How does a small protein hold on to a surface that is partly oily and partly charged? The site on this STAS/SEC14 domain-containing protein from Pontibacter mixes aromatic and aliphatic side chains with lysine, glutamates and exposed backbone. A binder has to cover the nonpolar parts without stranding the polar groups among them.

The target sequence: MVLFKTSKVSIYFNRPANLLQITWIQKPCMAEFKAAYLSALYFVETQPCIRLFYTDQILIGAFDAQQEGWLVQEFYPKVQHIITEDIWAAVVFSEDHFKAIVSNYKVPSALPVQRFIHFNYFTNRQEAELWLKEMKKGQNLLVAMPGSDL

The starting design, a 91-residue minibinder: SREKLFKKIEKNFKKIQKRLKKAGVSKADREKVSKSLLELVKERPFEYGFPMLVGFREMMKKSGVSKKDVQAVLELSFEYVKLVKEWHAAS

Structure prediction before any mutation:
């Protein structure tokens, strides 16, 4: 199900996988960046059971400092307000950008947002999807809901 | 070939250990790295790639390893992870 689409970004909900996917095609300005993430947030408000997130940044690389700052300061707290359980976020980069991320990654402090968002980084879309599939298996076992997914 | 990939994994493992020793990393820390690298062969590597690599970087920084040597070990470790993933996929 396509939730949001421009020439620069596509947001898709994979209902069988219960997975929200963001694919970046071109670098956005700040307004386009916010519009994409707020559209995803609006959908999550209607589907508060979503725990698996995927962001493909192969074509655009890292977000700039203003974009990252907005995510940390405003967006992630809004997500945490809606989803009070742990979430898993796979981010896919080119090999060169992945290496740069490893080299410059700042280990999160014990801030609540960082504790509840389990980020992982990949250079291969299939690896990211496999990791999320394994997290879904663990999530379903932990939820243990009667009459829900097996 | 799966055997060819495993030989490349072994060569890369040895290169990582040699470079860590040359960079002045303690025996205790080199053994921790060895355990992590071997766990990727035993386990599903997609779960341990990024956290392991960041852990190696942090350990080396705390050990006072030069930026150049940190990057050299990370490059070898990137290749190791890539080879192990290919080896698992070849089964």
């Amino acid at each position: 199900m396509v939730l949001f689409k421009t020439s620069k970004v596509s947001i898709y909900f994979n209902r069988p996988a219960n997975l929200l996917q963001i694919t970046w095609i071109q670098k956005p300005c700040m307004a386009e960046f916010k519009a994409a993430y707020l559209s995803a947030l609006y959908f999550v408000e209607t589907q508060p059971c979503i725990r698996l997130f995927y962001t493909d940044q192969i074509l655009i690389g890292a977000f700039d400092a203003q974009q990252e700052g907005w995510l940390v300061q405003e967006f992630y707290p809004k997500v945490q307000h809606i989803i009070t359980e742990d979430i898993w976020a796979a981010v896919v980069f080119s090999e060169d950008h992945f290496k740069a991320i490893v080299s410059n990654y700042k280990v999160p402090s014990a801030l609540p947002v960082q504790r509840f968002i389990h980020f992982n980084y990949f250079t291969n879309r299939q690896e990211a999807e496999l990791w999320l599939k394994e997290m879904k298996k663990g999530q379903n076992l932990l939820v243990a809901m009667p009459g829900s997914d097996l | 070939s799966r055997e060819k990939l495993f030989k490349k994994i072994e060569k890369n493992f040895k290169k990582i250990q040699k470079r860590l020793k040359k960079a002045g990393v303690s025996k205790a820390d080199r053994e921790k790295v060895s355990k992590s690298l071997l766990e990727l062969v035993k386990e599903r590597p997609f779960e341990y790639g990024f956290p392991m690599l960041v852990g190696f970087r942090e350990m080396m920084k705390k050990s006072g390893v030069s930026k150049k040597d940190v990057q050299a070990v990370l490059e070898l470790s990137f290749e190791y992870v890539k080879l192990v993933k290919e080896w698992h996929a070849a089964s």

Every structure and verdict here comes from computation, and no affinity has been measured. Each round mutates the template, meaning the best design so far, and is judged against it. At the outset, the binder's third and fourth helices lie over the target's F98, V102 and Y105, while the loop before the third helix reaches the target's L130, W131 and E134.

What is the predicted binding consequence of E47Q+R57M? Greatly reduced binding. In the template, loop residue E47 only grazes target N120, but R57, on the third helix, hydrogen-bonds to the backbone of target V102, S103 and Y105. Methionine keeps much of arginine's length and none of its side-chain donors, making it the likelier culprit. The variant has no reliable pose, however, and the paired mutations cannot be judged separately.

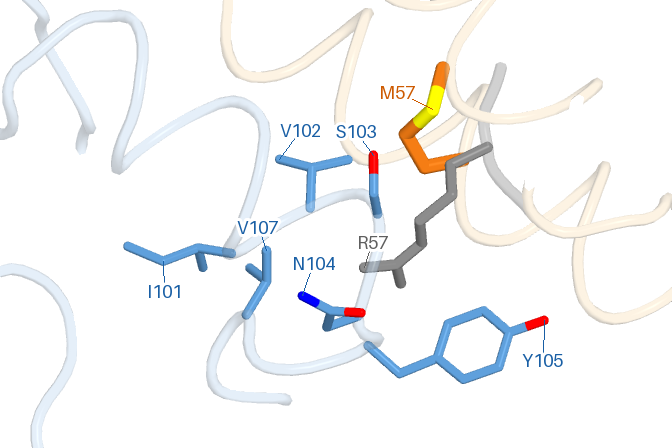
R57M near target V102, S103 and Y105, with the old side chain in gray, the new one in orange and target residues in blue. Here and below, any dashes link polar atoms that lie close in one sampled model; the text follows the consensus of the predictions, so the two can differ.

What's the modelled outcome of V54H+K82R? A steep reduction. V54, on the third helix, rests against target V102 and Y105, and K82, on the fourth, forms a salt bridge with target E95. Arginine preserves that charge, whereas histidine brings a polar ring to a nonpolar contact and may fit poorly. The variant's placement is too uncertain to confirm this.

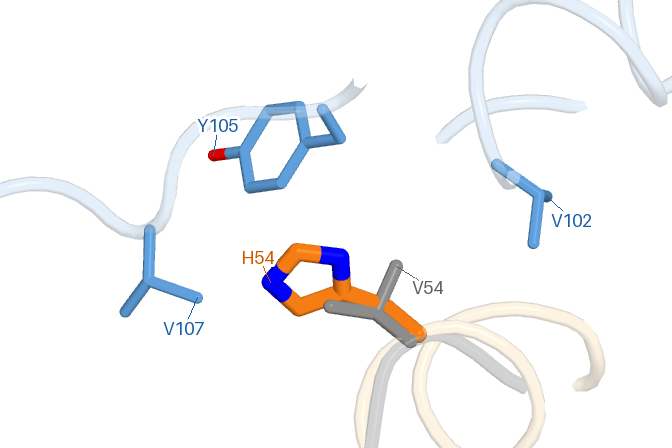
V54H beside target V102, Y105 and V107, with the variant laid onto the template's pose.

Does L53A+L74V give better predicted affinity than the template has? No, far poorer. The two leucines converge on target V102 from the third and fourth helices, and L53 also touches target F98. Both replacements are nonpolar but shorter, so they probably leave gaps over this patch. No convincing complex emerges.

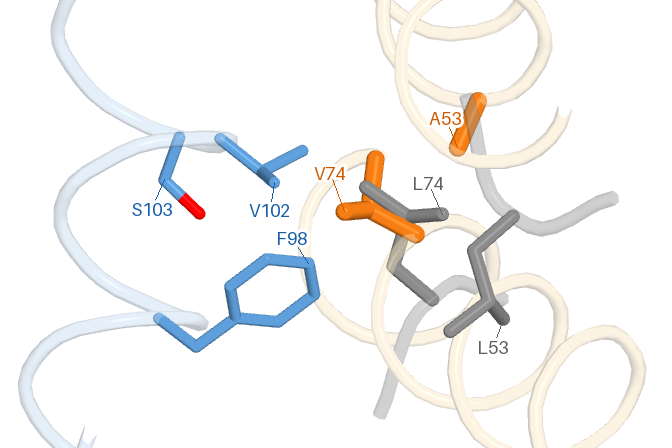
L53A and L74V around target F98, V102 and S103.

Is V54I+F78L expected to weaken or strengthen binding? It weakens it sharply. F78, on the fourth helix, lies across target F98, K99 and V102. Leucine lacks its broad, flat face, while isoleucine adds a carbon where V54 already meets the target. The variant finds no dependable pose, which suggests that shape matters here as well as hydrophobicity.

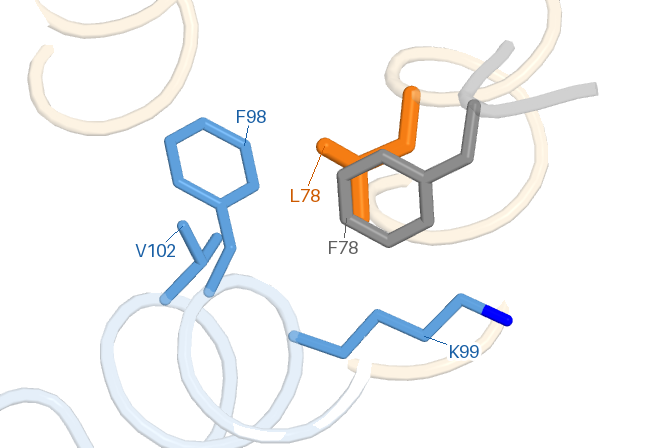
F78L next to target F98, K99 and V102.

How does predicted binding respond to E58Q+E75K? It falls a long way. E58, on the third helix, leans on target V107, a contact that the similarly sized glutamine could plausibly keep. E75, on the fourth, pairs with target K99, so lysine there would turn attraction into repulsion. That explanation is an inference, since the variant cannot be placed with confidence.

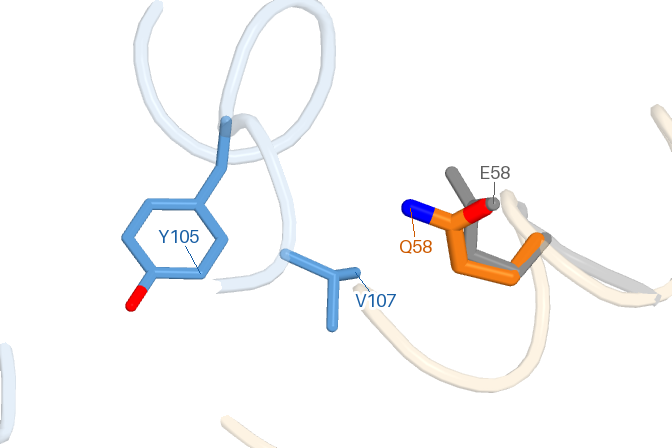
E58Q near target Y105 and V107, with the variant superposed on the template's pose.

What outcome is computed for L53R+K82N? A large drop in binding. Arginine puts a charge where L53 covers target F98 and V102, and burying an unpartnered charge is usually costly. Asparagine, short and neutral, cannot reproduce K82's salt bridge to target E95. Either could contribute, and the binding mode is left unresolved.

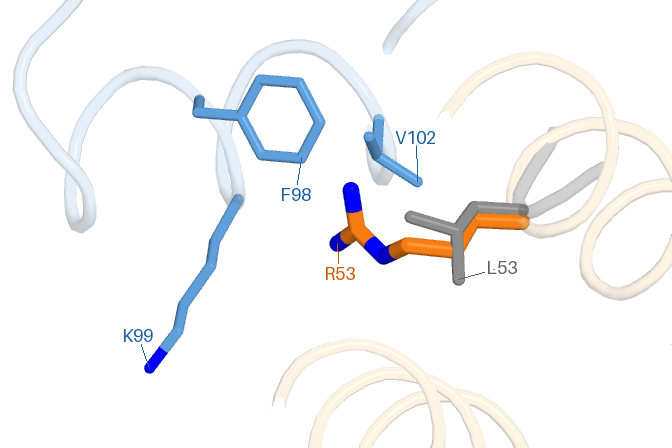
L53R by target F98, K99 and V102, shown with the variant set onto the template's pose.

Is E75A+F78I predicted to bind more tightly than the template? No, much more loosely. Both original residues touch target K99, E75 through its charge and F78 through packing. Alanine removes the charge, and isoleucine, like leucine earlier, offers no ring to lay over target F98 and V102. This stretch of the fourth helix probably loses its hold, and no trustworthy pose remains.

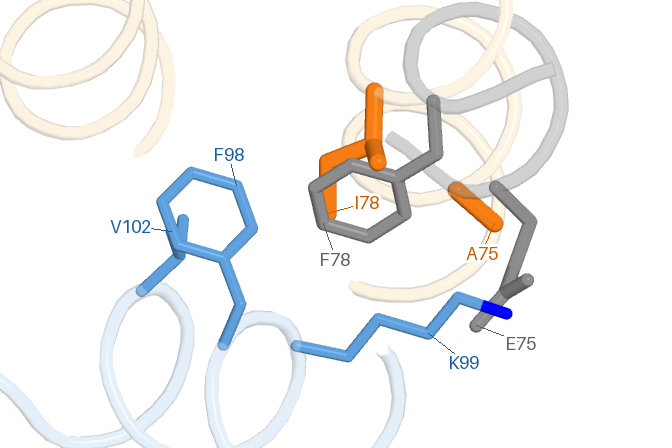
E75A and F78I facing target F98, K99 and V102.

Does F46I+K82Y weaken or strengthen modelled binding? It weakens it greatly. F46 extends from the binder's loop onto target L130 and W131, which a smaller, branched side chain may cover less well. Tyrosine at 82 gives up the ionic pairing with target E95. With the variant's position in doubt, neither change can be singled out.

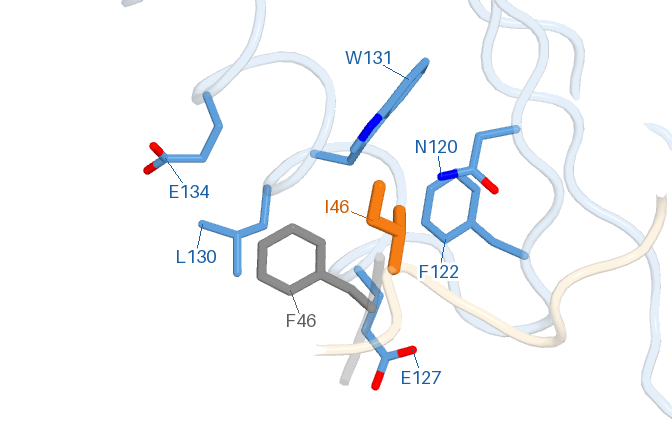
F46I among target E127, L130, W131 and E134.

What are the expected consequences of F50A+V54R? Severely reduced binding. F50, on the third helix, nestles among target F98, I101, V102, Y105 and Y121, and alanine would leave most of that space empty. Arginine meanwhile brings a long, charged chain to V54's compact nonpolar contact. The variant does not settle into a credible complex.

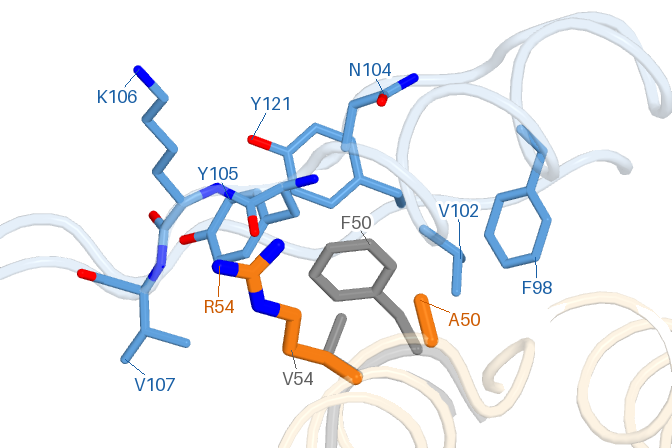
F50A and V54R near target F98, V102, Y105 and Y121, with the variant overlaid on the template's pose.

What's the predicted result of V54L+E58R? A reduction, clear though not drastic. Leucine retains the nonpolar character of V54 against target V102 and Y105 but changes its shape, and arginine lengthens the side chain beside target V107 while reversing its charge. The pose is again uncertain. Histidine, isoleucine, arginine and leucine are all larger than valine, so space at 54 may be tight, although each comes with another mutation.

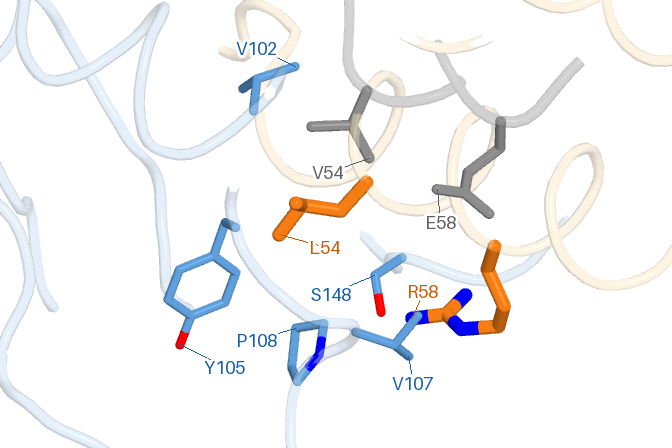
V54L and E58R alongside target V102, Y105 and V107.

Does L74K+E75W offer better computed affinity than the template? No, much poorer. Lysine places a charge where L74 meets target V102, and tryptophan substitutes a bulky neutral ring for the partner of target K99. These neighbors on the fourth helix thus roughly trade chemical roles, plausibly mismatching both target residues. No reliable arrangement of the two proteins is found.

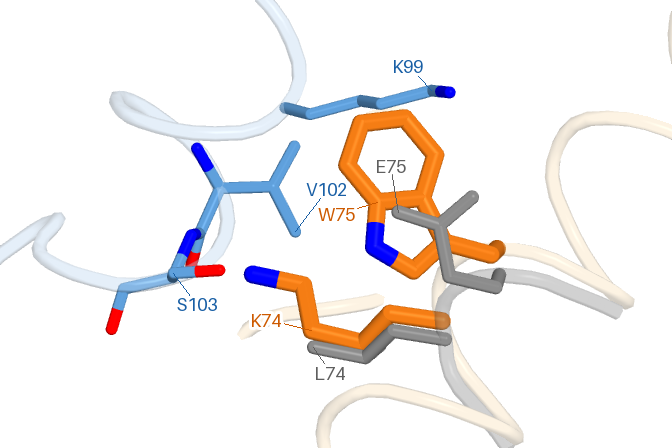
L74K and E75W opposite target K99, V102 and S103, with the variant placed on the template's pose.

Should R57V+Q71E weaken or strengthen binding, according to the prediction? It clearly weakens it. Valine, like methionine, cannot make R57's hydrogen bonds to the target backbone. Q71, on the fourth helix, hydrogen-bonds to target S103, and glutamate keeps its shape but loses its donor and gains a charge. The variant's pose is doubtful, but disrupted polar contacts around target S103 are a reasonable explanation.

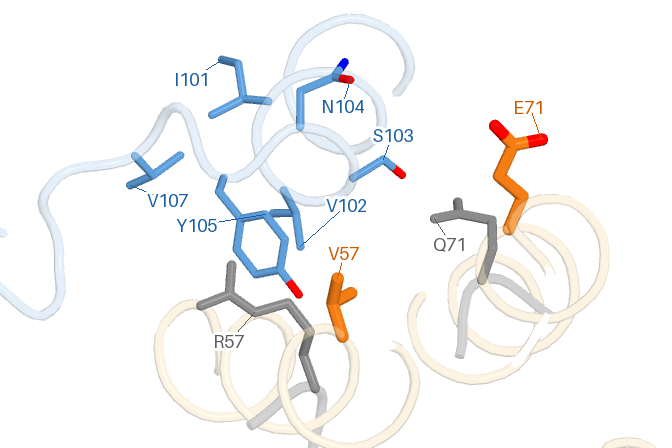
R57V and Q71E around target V102, S103 and Y105.

What does E47T+V70I do to predicted binding? It enhances it. Where E47 merely brushes target N120, T47 packs against target W131. Threonine is small, uncharged and carries a methyl group, so it may sit more comfortably against that ring. Position 70, on the fourth helix, makes no lasting target contact as valine or isoleucine, though an indirect contribution remains possible. Both mutations enter the template.

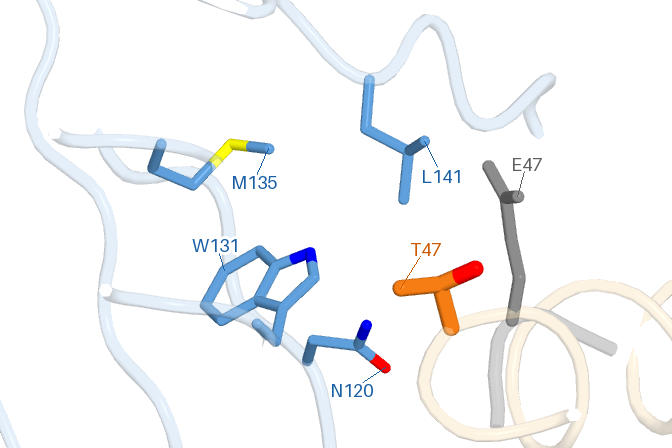
E47T near target N120, W131 and M135.

What's the modelled outcome of S36H+G49V? A large improvement. Position 36, on the second helix, has no persistent target contact before or after. G49, on the third, has none either, and V49 only skims target F98. Elsewhere, F46 loses contact with target L130, and V54 with target V102. These contacts do not explain the gain, though replacing a flexible glycine might steady the helix carrying F50. Both mutations are carried forward.

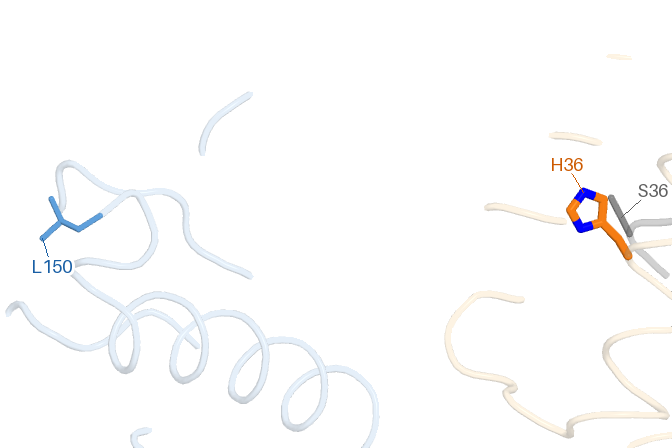
S36H, drawn with target L150.

Is L74D+F78M expected to have better affinity than this updated template? No, far poorer. L74 still covers target V102, and F78 now rests on target K99 and V102. Aspartate is short and charged, a poor partner for valine, while methionine replaces a rigid ring with a flexible chain. The nonpolar cover probably suffers, and the variant has no well-defined pose.

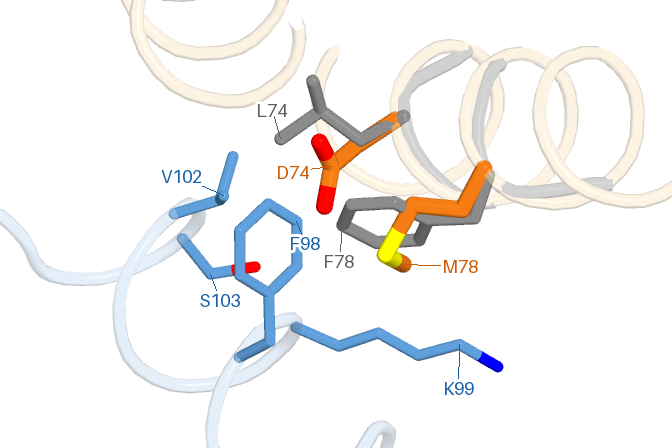
L74D and F78M by target F98, K99 and V102, with the variant aligned to the template's pose.

Does L53F+L74R weaken or strengthen predicted binding? It weakens it considerably. Phenylalanine is nonpolar but may crowd the space L53 fills against target F98 and V102. Arginine, like lysine and aspartate before it, brings a charge to L74's contact with target V102. The variant cannot be positioned reliably, so the blame stays shared.

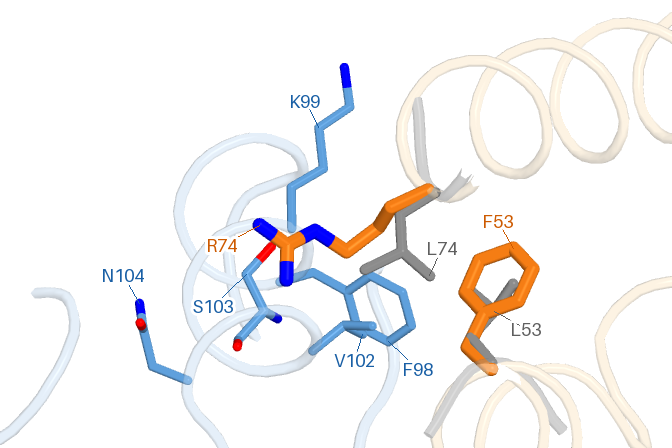
L53F and L74R near target F98, V102 and S103, with the variant laid over the template's pose.

The best design overall is the starting sequence with S36H+E47T+G49V+V70I. It has a confidently modelled interface and is predicted to bind far better than the start.

Its sequence: SREKLFKKIEKNFKKIQKRLKKAGVSKADREKVSKHLLELVKERPFTYVFPMLVGFREMMKKSGVSKKDIQAVLELSFEYVKLVKEWHAAS

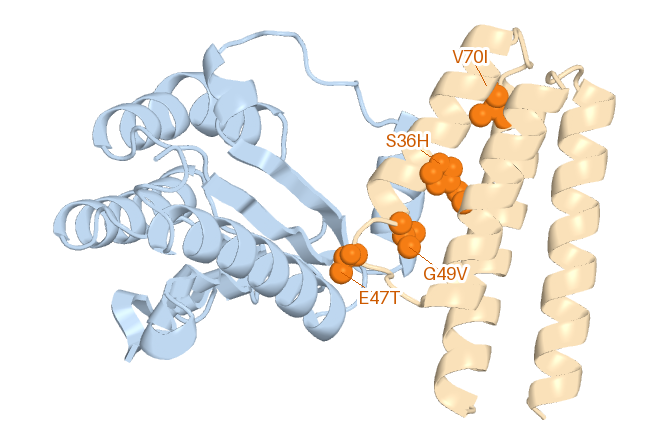
The whole final complex, with the target in pale blue, the binder in pale orange and side chains that differ from the start as orange spheres.

So what does this target want from a binder? The predictions favor a closely fitted nonpolar core: aromatic F50 among target F98, I101, V102, Y105 and Y121, leucines at 53 and 74 over target V102, compact V54 against target Y105, and aromatic F78 across target K99 and V102. Around it, R57 supplies hydrogen bonds to the target backbone, Q71 bonds with target S103, E58 rests on target V107, and K85 pairs with target E127.

In the binder's loop, they favor small, neutral T47, which in the final design packs on target L130 and W131 and makes a backbone hydrogen bond with target N120. Beside it, Y48 touches target W131 and F46 lies against target E127. H36, V49 and I70 belong to the favored design, but their individual worth is unknown. The starting salt bridges from R44, E75 and K82 are absent from the final model, so they appear less central than the core.

The predictions disfavor charges in that core, shrinking its leucines or aromatic rings, enlarging 53 or 54, and stripping the donors from 57. Because every round changes two residues, these preferences are inferences from pairs of mutations.